# Reading side-chain swaps in a minibinder against a Streptomyces acyltransferase

A bulky tryptophan, set in a loop beside helices bearing leucines and aspartates, marks this site on an acyltransferase from Streptomyces. The binder is a helical, 93-residue miniprotein. Every structure and binding effect here is computed, and none is measured.

Target sequence: MMDTASTLRATIRALMQTTGESQRTLAASIGMAQPQVCRRMRADGTGSAWTLDDLDKLSAHWGIPVPDLIAGPDAALRSLAPERRATTIGGQQTMLAAA

Starting binder: NRRRRRRRLKRRLRRFARELKRLKKRVKNPKVKKFIRFFIELIEQAVKDDEELRRFDPRKALRYVVEFVLKYDPDAIGLVRRFVRKFRRIYRD

Modelled complex:
Amino acid sequence: MMDTASTLRATIRALMQTTGESQRTLAASIGMAQPQVCRRMRADGTGSAWTLDDLDKLSAHWGIPVPDLIAGPDAALRSLAPERRATTIGGQQTMLAAA
Amino acid sequence: NRRRRRRRLKRRLRRFARELKRLKKRVKNPKVKKFIRFFIELIEQAVKDDEELRRFDPRKALRYVVEFVLKYDPDAIGLVRRFVRKFRRIYRD
């Protein structure tokens, strides 16, 4: 049984892999310093928790409702628009495609 | 007074967490229980850290609980309506 923090970290990792985002680019996109994102992603219990405000920023960034982010990777990925996935299009790859 | 305002915020968040625990106990769907536990844990963290306490938005948390119930367990919406009434009483004082 994974606790809520572990589930959320797994979800964010899956989304970043799918969109091609690094911790650095995610941090820039949601207005956080990279060390803050790093601490949020630390699995050993010494990091910091994602806050409700952080969830709102993640939700706005990916266009995924907070309930889907919390429900786990499958729900979050189903909610992610296909155009947000990392792909090669016309020789250019867009890391953050907003509609 | 900053100290008095902080104590009031903590008191309201603890009441909110208590009502979330009651809601969690009454819903039957394990996925909904897990989601509600997530918000209980967020509140318990927020009461320990003044920065998180100040930034915690209880109306946003309420909205997310309602959204999740509508998506994953619409049969529990009656329980959520009672929960919303309790929330209004906590944050009307």
């Amino acid at each position: 049984m994974m606790d809520t923090a572990s589930t959320l970290r797994a979800t964010i990792r899956a989304l970043m892999q799918t969109t091609g985002e690094s911790q650095r680019t995610l941090a820039a996109s949601i207005g956080m310093a990279q060390p803050q994102v790093c601490r949020r992603m630390r699995a050993d219990g010494t990091g910091s928790a994602w806050t409700l405000d952080d969830l709102d920023k993640l939700s706005a960034h990916w266009g995924i409702p907070v309930p889907d982010l919390i429900a786990g990777p499958d729900a979050a990925l189903r909610s992610l628009a296909p155009e947000r996935r990392a792909t090669t299009i016309g020789g250019q790859q867009t890391m953050l495609a907003a509609a | 007074n900053r100290r008095r305002r902080r104590r009031r915020l903590k008191r309201r968040l603890r009441r909110f967490a208590r009502e979330l625990k009651r809601l969690k106990k009454r819903v039957k769907n394990p996925k909904v229980k897990k989601f509600i536990r997530f918000f209980i844990e967020l509140i318990e963290q927020a009461v320990k850290d003044d920065e998180e306490l100040r930034r915690f938005d209880p109306r946003k948390a309420l909205r997310y609980v309602v959204e999740f119930v509508l998506k994953y367990d619409p049969d529990a919406i009656g329980l959520v309506r009672r929960f919303v009434r309790k929330f209004r009483r906590i944050y009307r004082d």

Each mutant is compared with the parent sequence, meaning the best design so far. Residues belong to the binder unless marked as the target's.

## F56M

What happens to predicted binding in the F56M mutant?

Result: It likely stays put. Phe56, in a loop, rests against target Leu52, while methionine finds no lasting partner. That ring contact seems dispensable, and the parent sequence stands.

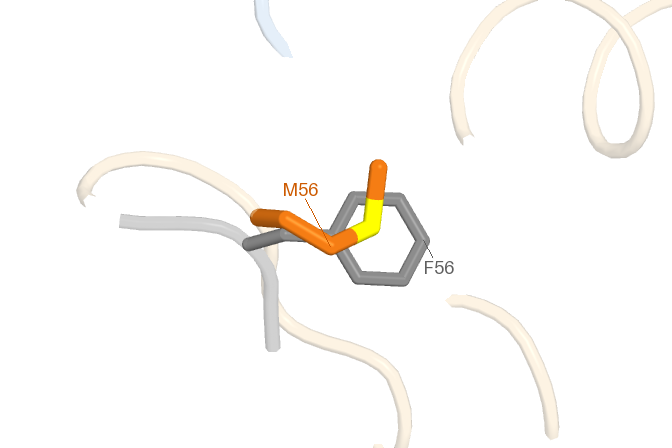
F56M, with the old side chain gray and the new one orange; target residues, blue in these close-ups, are too distant to appear. In every panel, a dashed line is a polar contact in that particular model; the text follows the consensus of the predictions, so the two can differ.

## F68K

Up, down or flat: how does F68K affect predicted binding?

Result: Sharply down. Phe68, in helix 4, lies against target Pro67, and with lysine the model cannot place the binder reliably. A long, charged side chain may suit this nonpolar spot poorly.

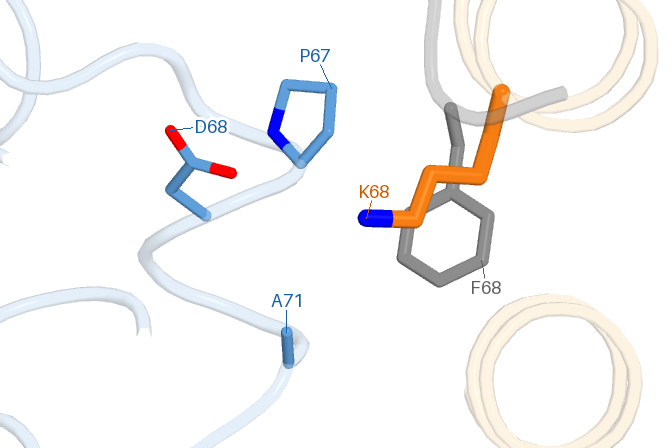
F68K beside target Pro67, Asp68 and Ala71.

## K60Y

Is predicted binding lost with K60Y?

Result: Yes, it declines steeply. Lys60, in helix 4, touches target Leu52 and forms salt bridges with target Asp53 and Asp56. Tyrosine has no charge to offer these acids, which probably explains why no convincing complex emerges.

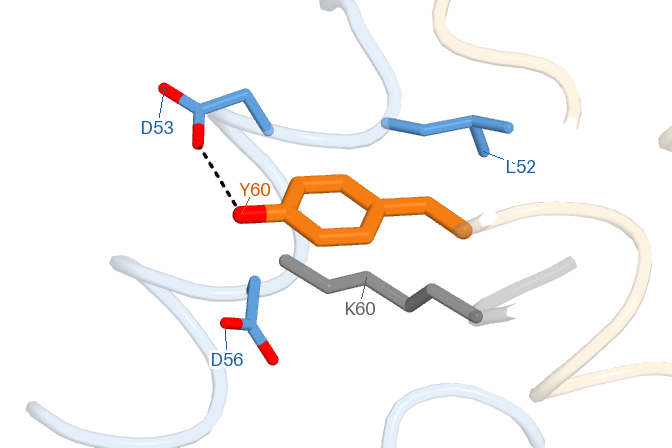
K60Y beside target Leu52, Asp53 and Asp56.

## F38L

What does F38L do to predicted affinity?

Result: It lowers it greatly. Phe38, in helix 2, nestles among target Thr4, Leu8, Leu55 and Ile70. With leucine the binder's placement is uncertain, suggesting that this hydrophobic hollow needs the larger ring.

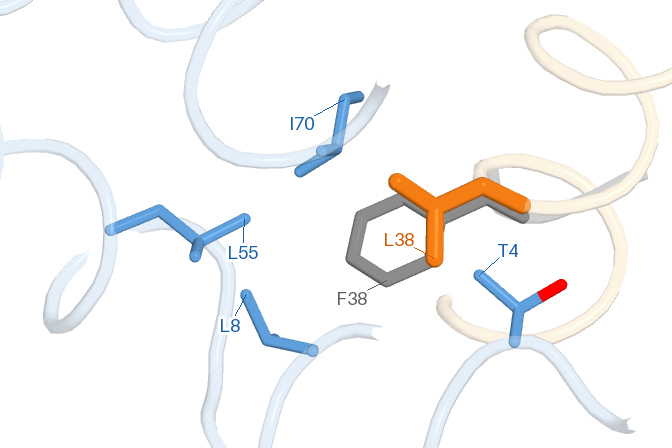
F38L among target Thr4, Leu8, Leu55 and Ile70.

## F35L

Is the F35L mutant predicted to out-bind the parent sequence?

Result: No, it roughly ties. Phe35, in helix 2, meets target Pro67 and Ile70, and leucine keeps only Ile70. A smaller hydrophobe seems adequate here, but the parent sequence stays.

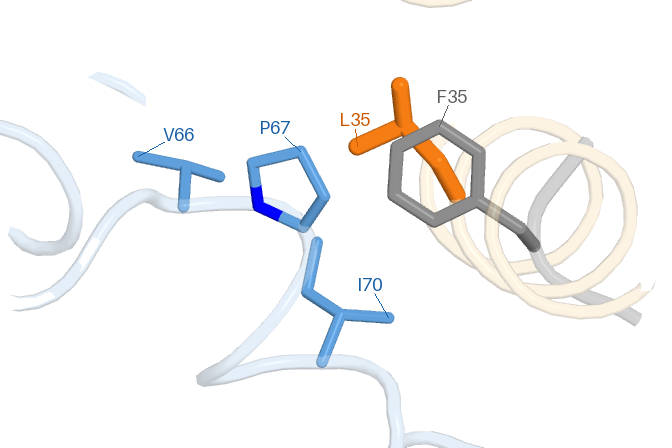
F35L beside target Val66, Pro67 and Ile70.

## K60E

Is predicted binding gained or reduced with K60E?

Result: Greatly reduced. No dependable binding geometry is found. Glutamate replaces the lysine that pairs with target Asp53 and Asp56, presumably turning attraction into repulsion.

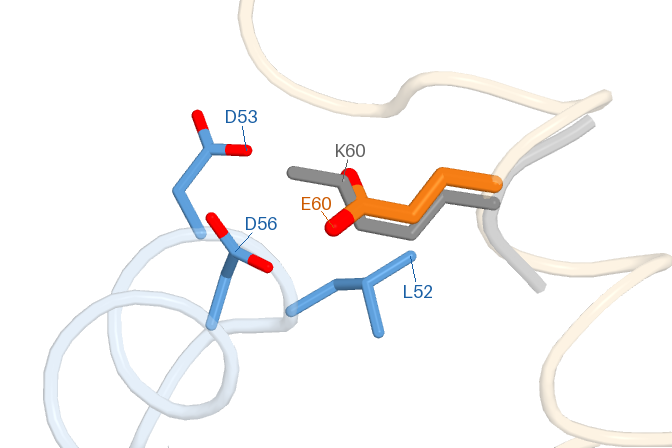
K60E, laid onto the parent's pose, near target Leu52, Asp53 and Asp56.

## L42V and A61K

What happens to predicted binding with L42V and A61K?

Result: It likely goes far down. Leu42, in helix 2, grazes target Trp50 and Leu52, and Ala61, in helix 4, grazes that same leucine. The mutant has no trustworthy placement. Shortening one hydrophobe or bringing charge beside the target's leucine could each be responsible.

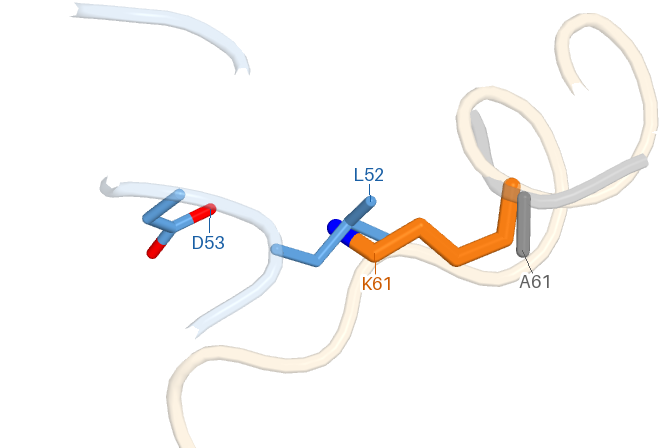
A61K, laid onto the parent's pose, near target Leu52 and Asp53.

## K60F

Up, down or flat: how does K60F affect predicted binding?

Result: Far down, with no reliable complex. Phenylalanine could cover target Leu52 but cannot pair with the aspartates. Tyrosine, glutamate and phenylalanine all lack lysine's positive charge, the likeliest common cause.

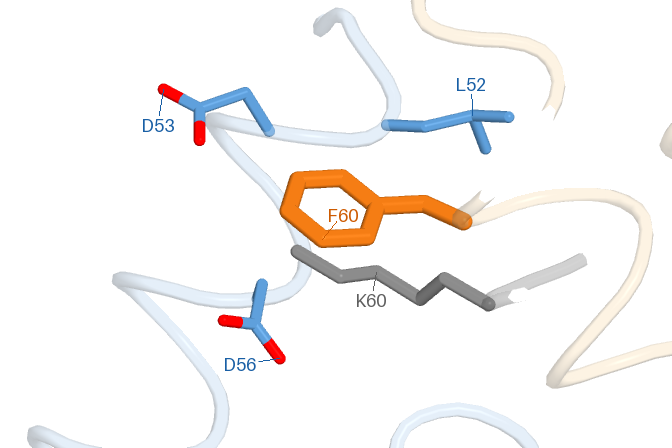
K60F beside target Leu52, Asp53 and Asp56.

## E41L

Is predicted binding lost with E41L?

Result: No, it is roughly preserved. Glu41, in helix 2, hydrogen-bonds to target Thr4, and leucine makes no stable contact. Lys34 gains hydrogen bonds to target Met2 and Thr4, perhaps compensating. The parent sequence is unchanged.

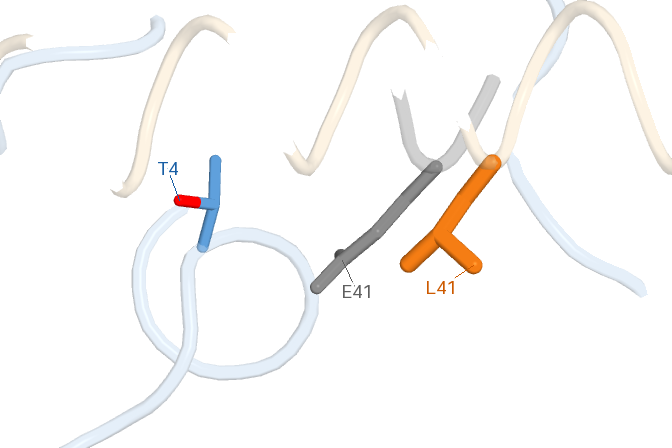
E41L near target Thr4.

## E52I

What does E52I do to predicted affinity?

Result: It raises it. Glu52, in helix 3, only brushes target Thr51, whereas isoleucine settles against target Ala49. Arg55 also gains contact with target Thr51 and a salt bridge to target Asp54. A nonpolar side chain seems to suit this loop, and E52I joins the parent sequence.

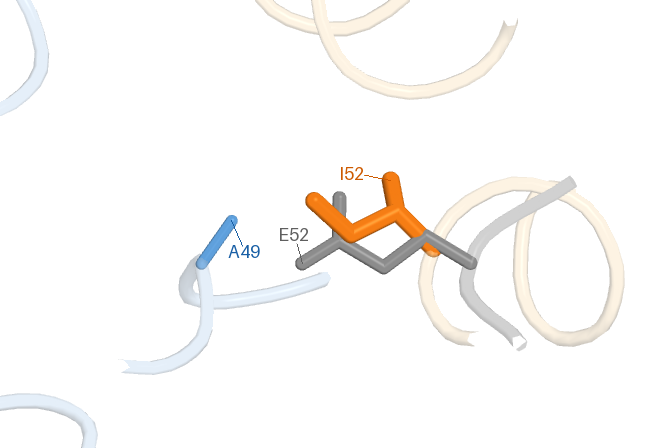
E52I near target Ala49, with the old binder laid onto the new pose.

## F68S

Is the F68S mutant predicted to out-bind the parent sequence?

Result: Yes. Serine gives up the ring's contact with target Pro67, while Lys31 and Lys34 in helix 2 come to lie against target Ala71. A small side chain may let the binder seat differently, so lysine's earlier failure here probably reflects its length or charge more than the missing ring. F68S is carried forward.

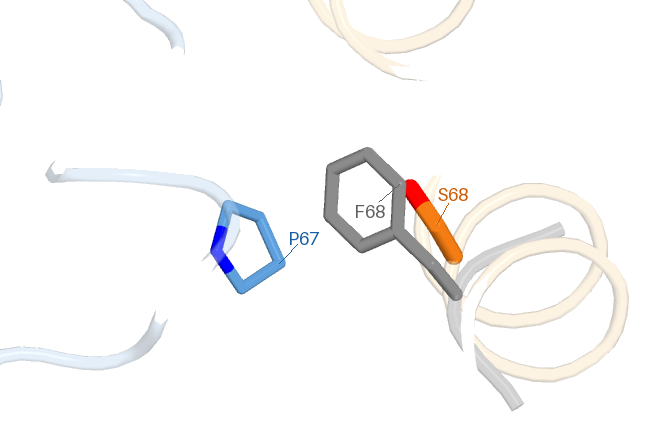
F68S near target Pro67.

## L23F and K34D

Is predicted binding gained or reduced with L23F and K34D?

Result: Greatly reduced. Position 23, in helix 1, has no lasting target contact either way. Lys34 touches target Ala71 and hydrogen-bonds to its backbone, while aspartate merely skims target Thr4. Lys31 also loses its salt bridge to target Asp68. These losses may matter, but neither swap is isolated.

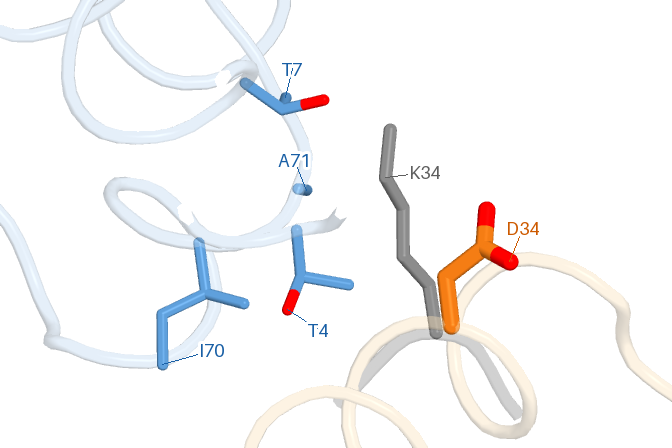
K34D near target Thr4, Thr7, Ile70 and Ala71.

## F35L and R37Y

What happens to predicted binding with F35L and R37Y?

Result: It likely drops a long way. Leu35 keeps target Pro67 and Ile70 but loses Val66. In helix 2, Arg37 touches target Met1 and Thr4 and hydrogen-bonds to the target's Met2 backbone; tyrosine retains only Thr4. Suspicion falls on R37Y, although F35L was tolerated alone only in an earlier parent sequence.

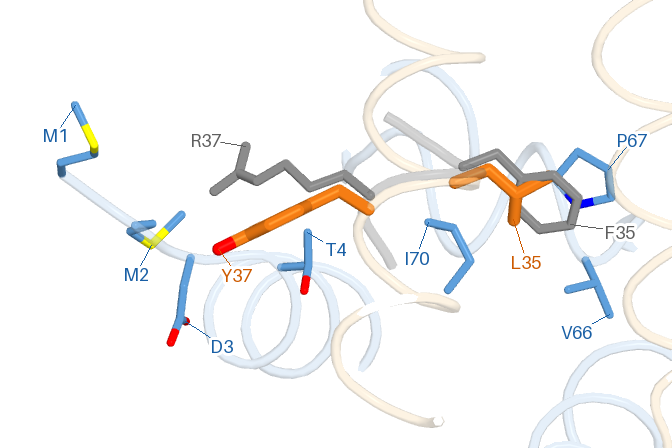
F35L and R37Y near target Met1, Met2, Thr4, Val66, Pro67 and Ile70.

## K34D and E67V

Up, down or flat: how do K34D and E67V affect predicted binding?

Result: Far down. Asp34 again gives up target Ala71, and Lys31 loses target Asp68 and Ala71. Glu67, in helix 4, has no lasting target contact, and valine only grazes target Pro67, apparently too little to compensate.

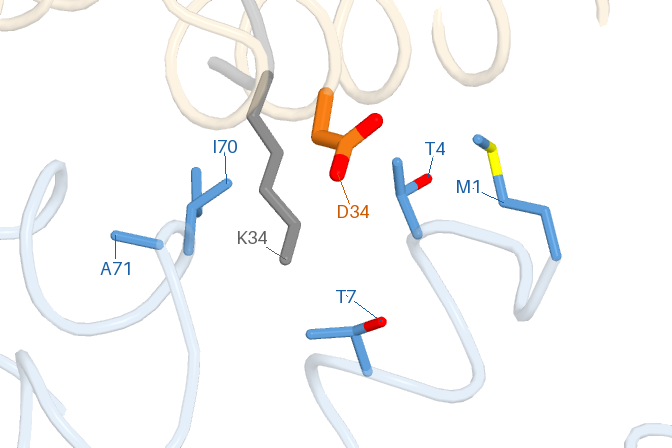
K34D near target Met1, Thr4, Ile70 and Ala71.

## K34D and I36A

Is predicted binding lost with K34D and I36A?

Result: Yes, it declines sharply. Position 36, in helix 2, makes no stable target contact as either residue. The hold on target Ala71 through Lys34 and on target Asp68 through Lys31 disappears again. This repetition suggests that aspartate at 34 suits this parent sequence poorly, though it is never tested alone.

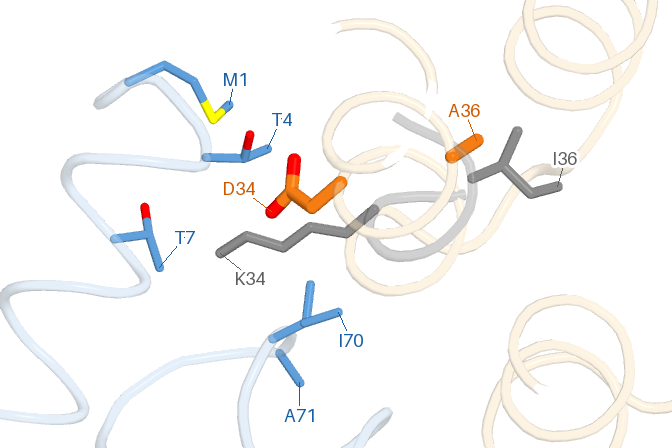
K34D near target Met1, Thr4, Ile70 and Ala71.

## A61L

What does A61L do to predicted affinity?

Result: It raises it. Alanine scarcely reaches target Leu52, while leucine makes a full hydrophobic contact, plausibly filling a gap. The binder also shifts: Phe35 gains target Ala71, and Lys34 trades its bond to that residue's backbone for contacts with target Met1 and Met2. A61L enters the parent sequence.

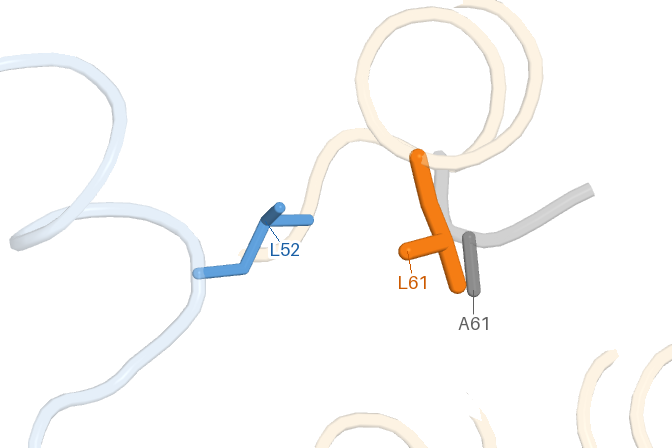
A61L beside target Leu52.

## K34D and Q45N

Is the mutant with K34D and Q45N predicted to out-bind the parent sequence?

Result: Yes. Asp34 leaves target Met1 and Met2, sits against target Asp3, and hydrogen-bonds to both the side chain and backbone of target Thr4. Lys31 now bonds to the target's Ala71 backbone. In helix 2, Gln45 touches target Thr51 and bonds to the target's Trp50 backbone, while the shorter asparagine just brushes target Ala49.

Aspartate is a good hydrogen-bond acceptor near the start of a helix, where target Thr4 sits. The shift from A61L may make this possible, since Lys34 has already let go of the target's Ala71 backbone. Neither swap can be credited alone, and both are kept.

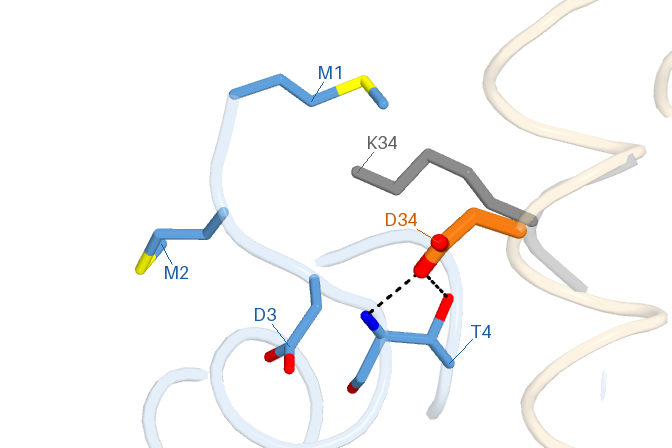
K34D beside target Met1, Met2, Asp3 and Thr4.

## The best design

The best design carries K34D, Q45N, E52I, A61L and F68S. It is predicted to bind far better than the start, with a confidently modelled interface.

Final binder: NRRRRRRRLKRRLRRFARELKRLKKRVKNPKVKDFIRFFIELIENAVKDDEILRRFDPRKLLRYVVESVLKYDPDAIGLVRRFVRKFRRIYRD

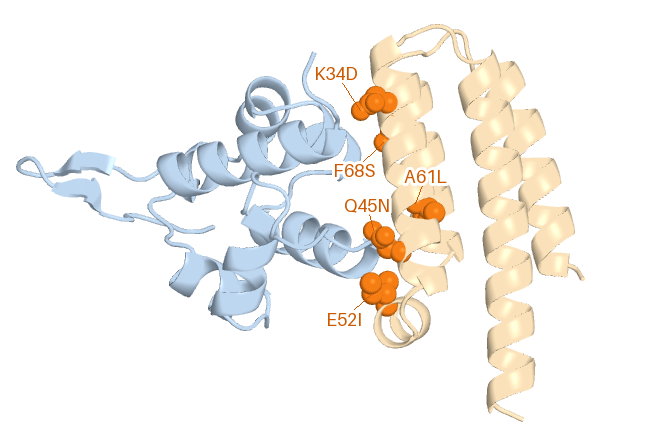
The final complex, with the target pale blue, the binder pale orange and the changed side chains as orange spheres.

## What this target wants

The predictions favor a hydrophobic core supplied by helices 2 and 4. Phe38, finally lying against target Thr4, Ala5 and Leu55, appears to need its large ring. Phe35 and Phe39 cover target Ile70, while Leu42, Leu61 and Tyr64 gather around target Leu52. Isoleucine at binder position 52 suits the target's loop near Ala49 and Thr51, and a small serine is preferred at 68.

Around that core, they favor a positive charge at 60 facing target Asp56. Tyr64 also bonds to that aspartate, and Lys71 and Tyr72 engage target Asp68, though these three positions are untested. Position 34 depends on context: aspartate, bonding to target Thr4, is favored only in the design that also has Leu61 and Asn45.

The predictions argue against aromatic or acidic residues at 60, leucine at 38 and lysine at 68, and against the pairings L42V with A61K and F35L with R37Y.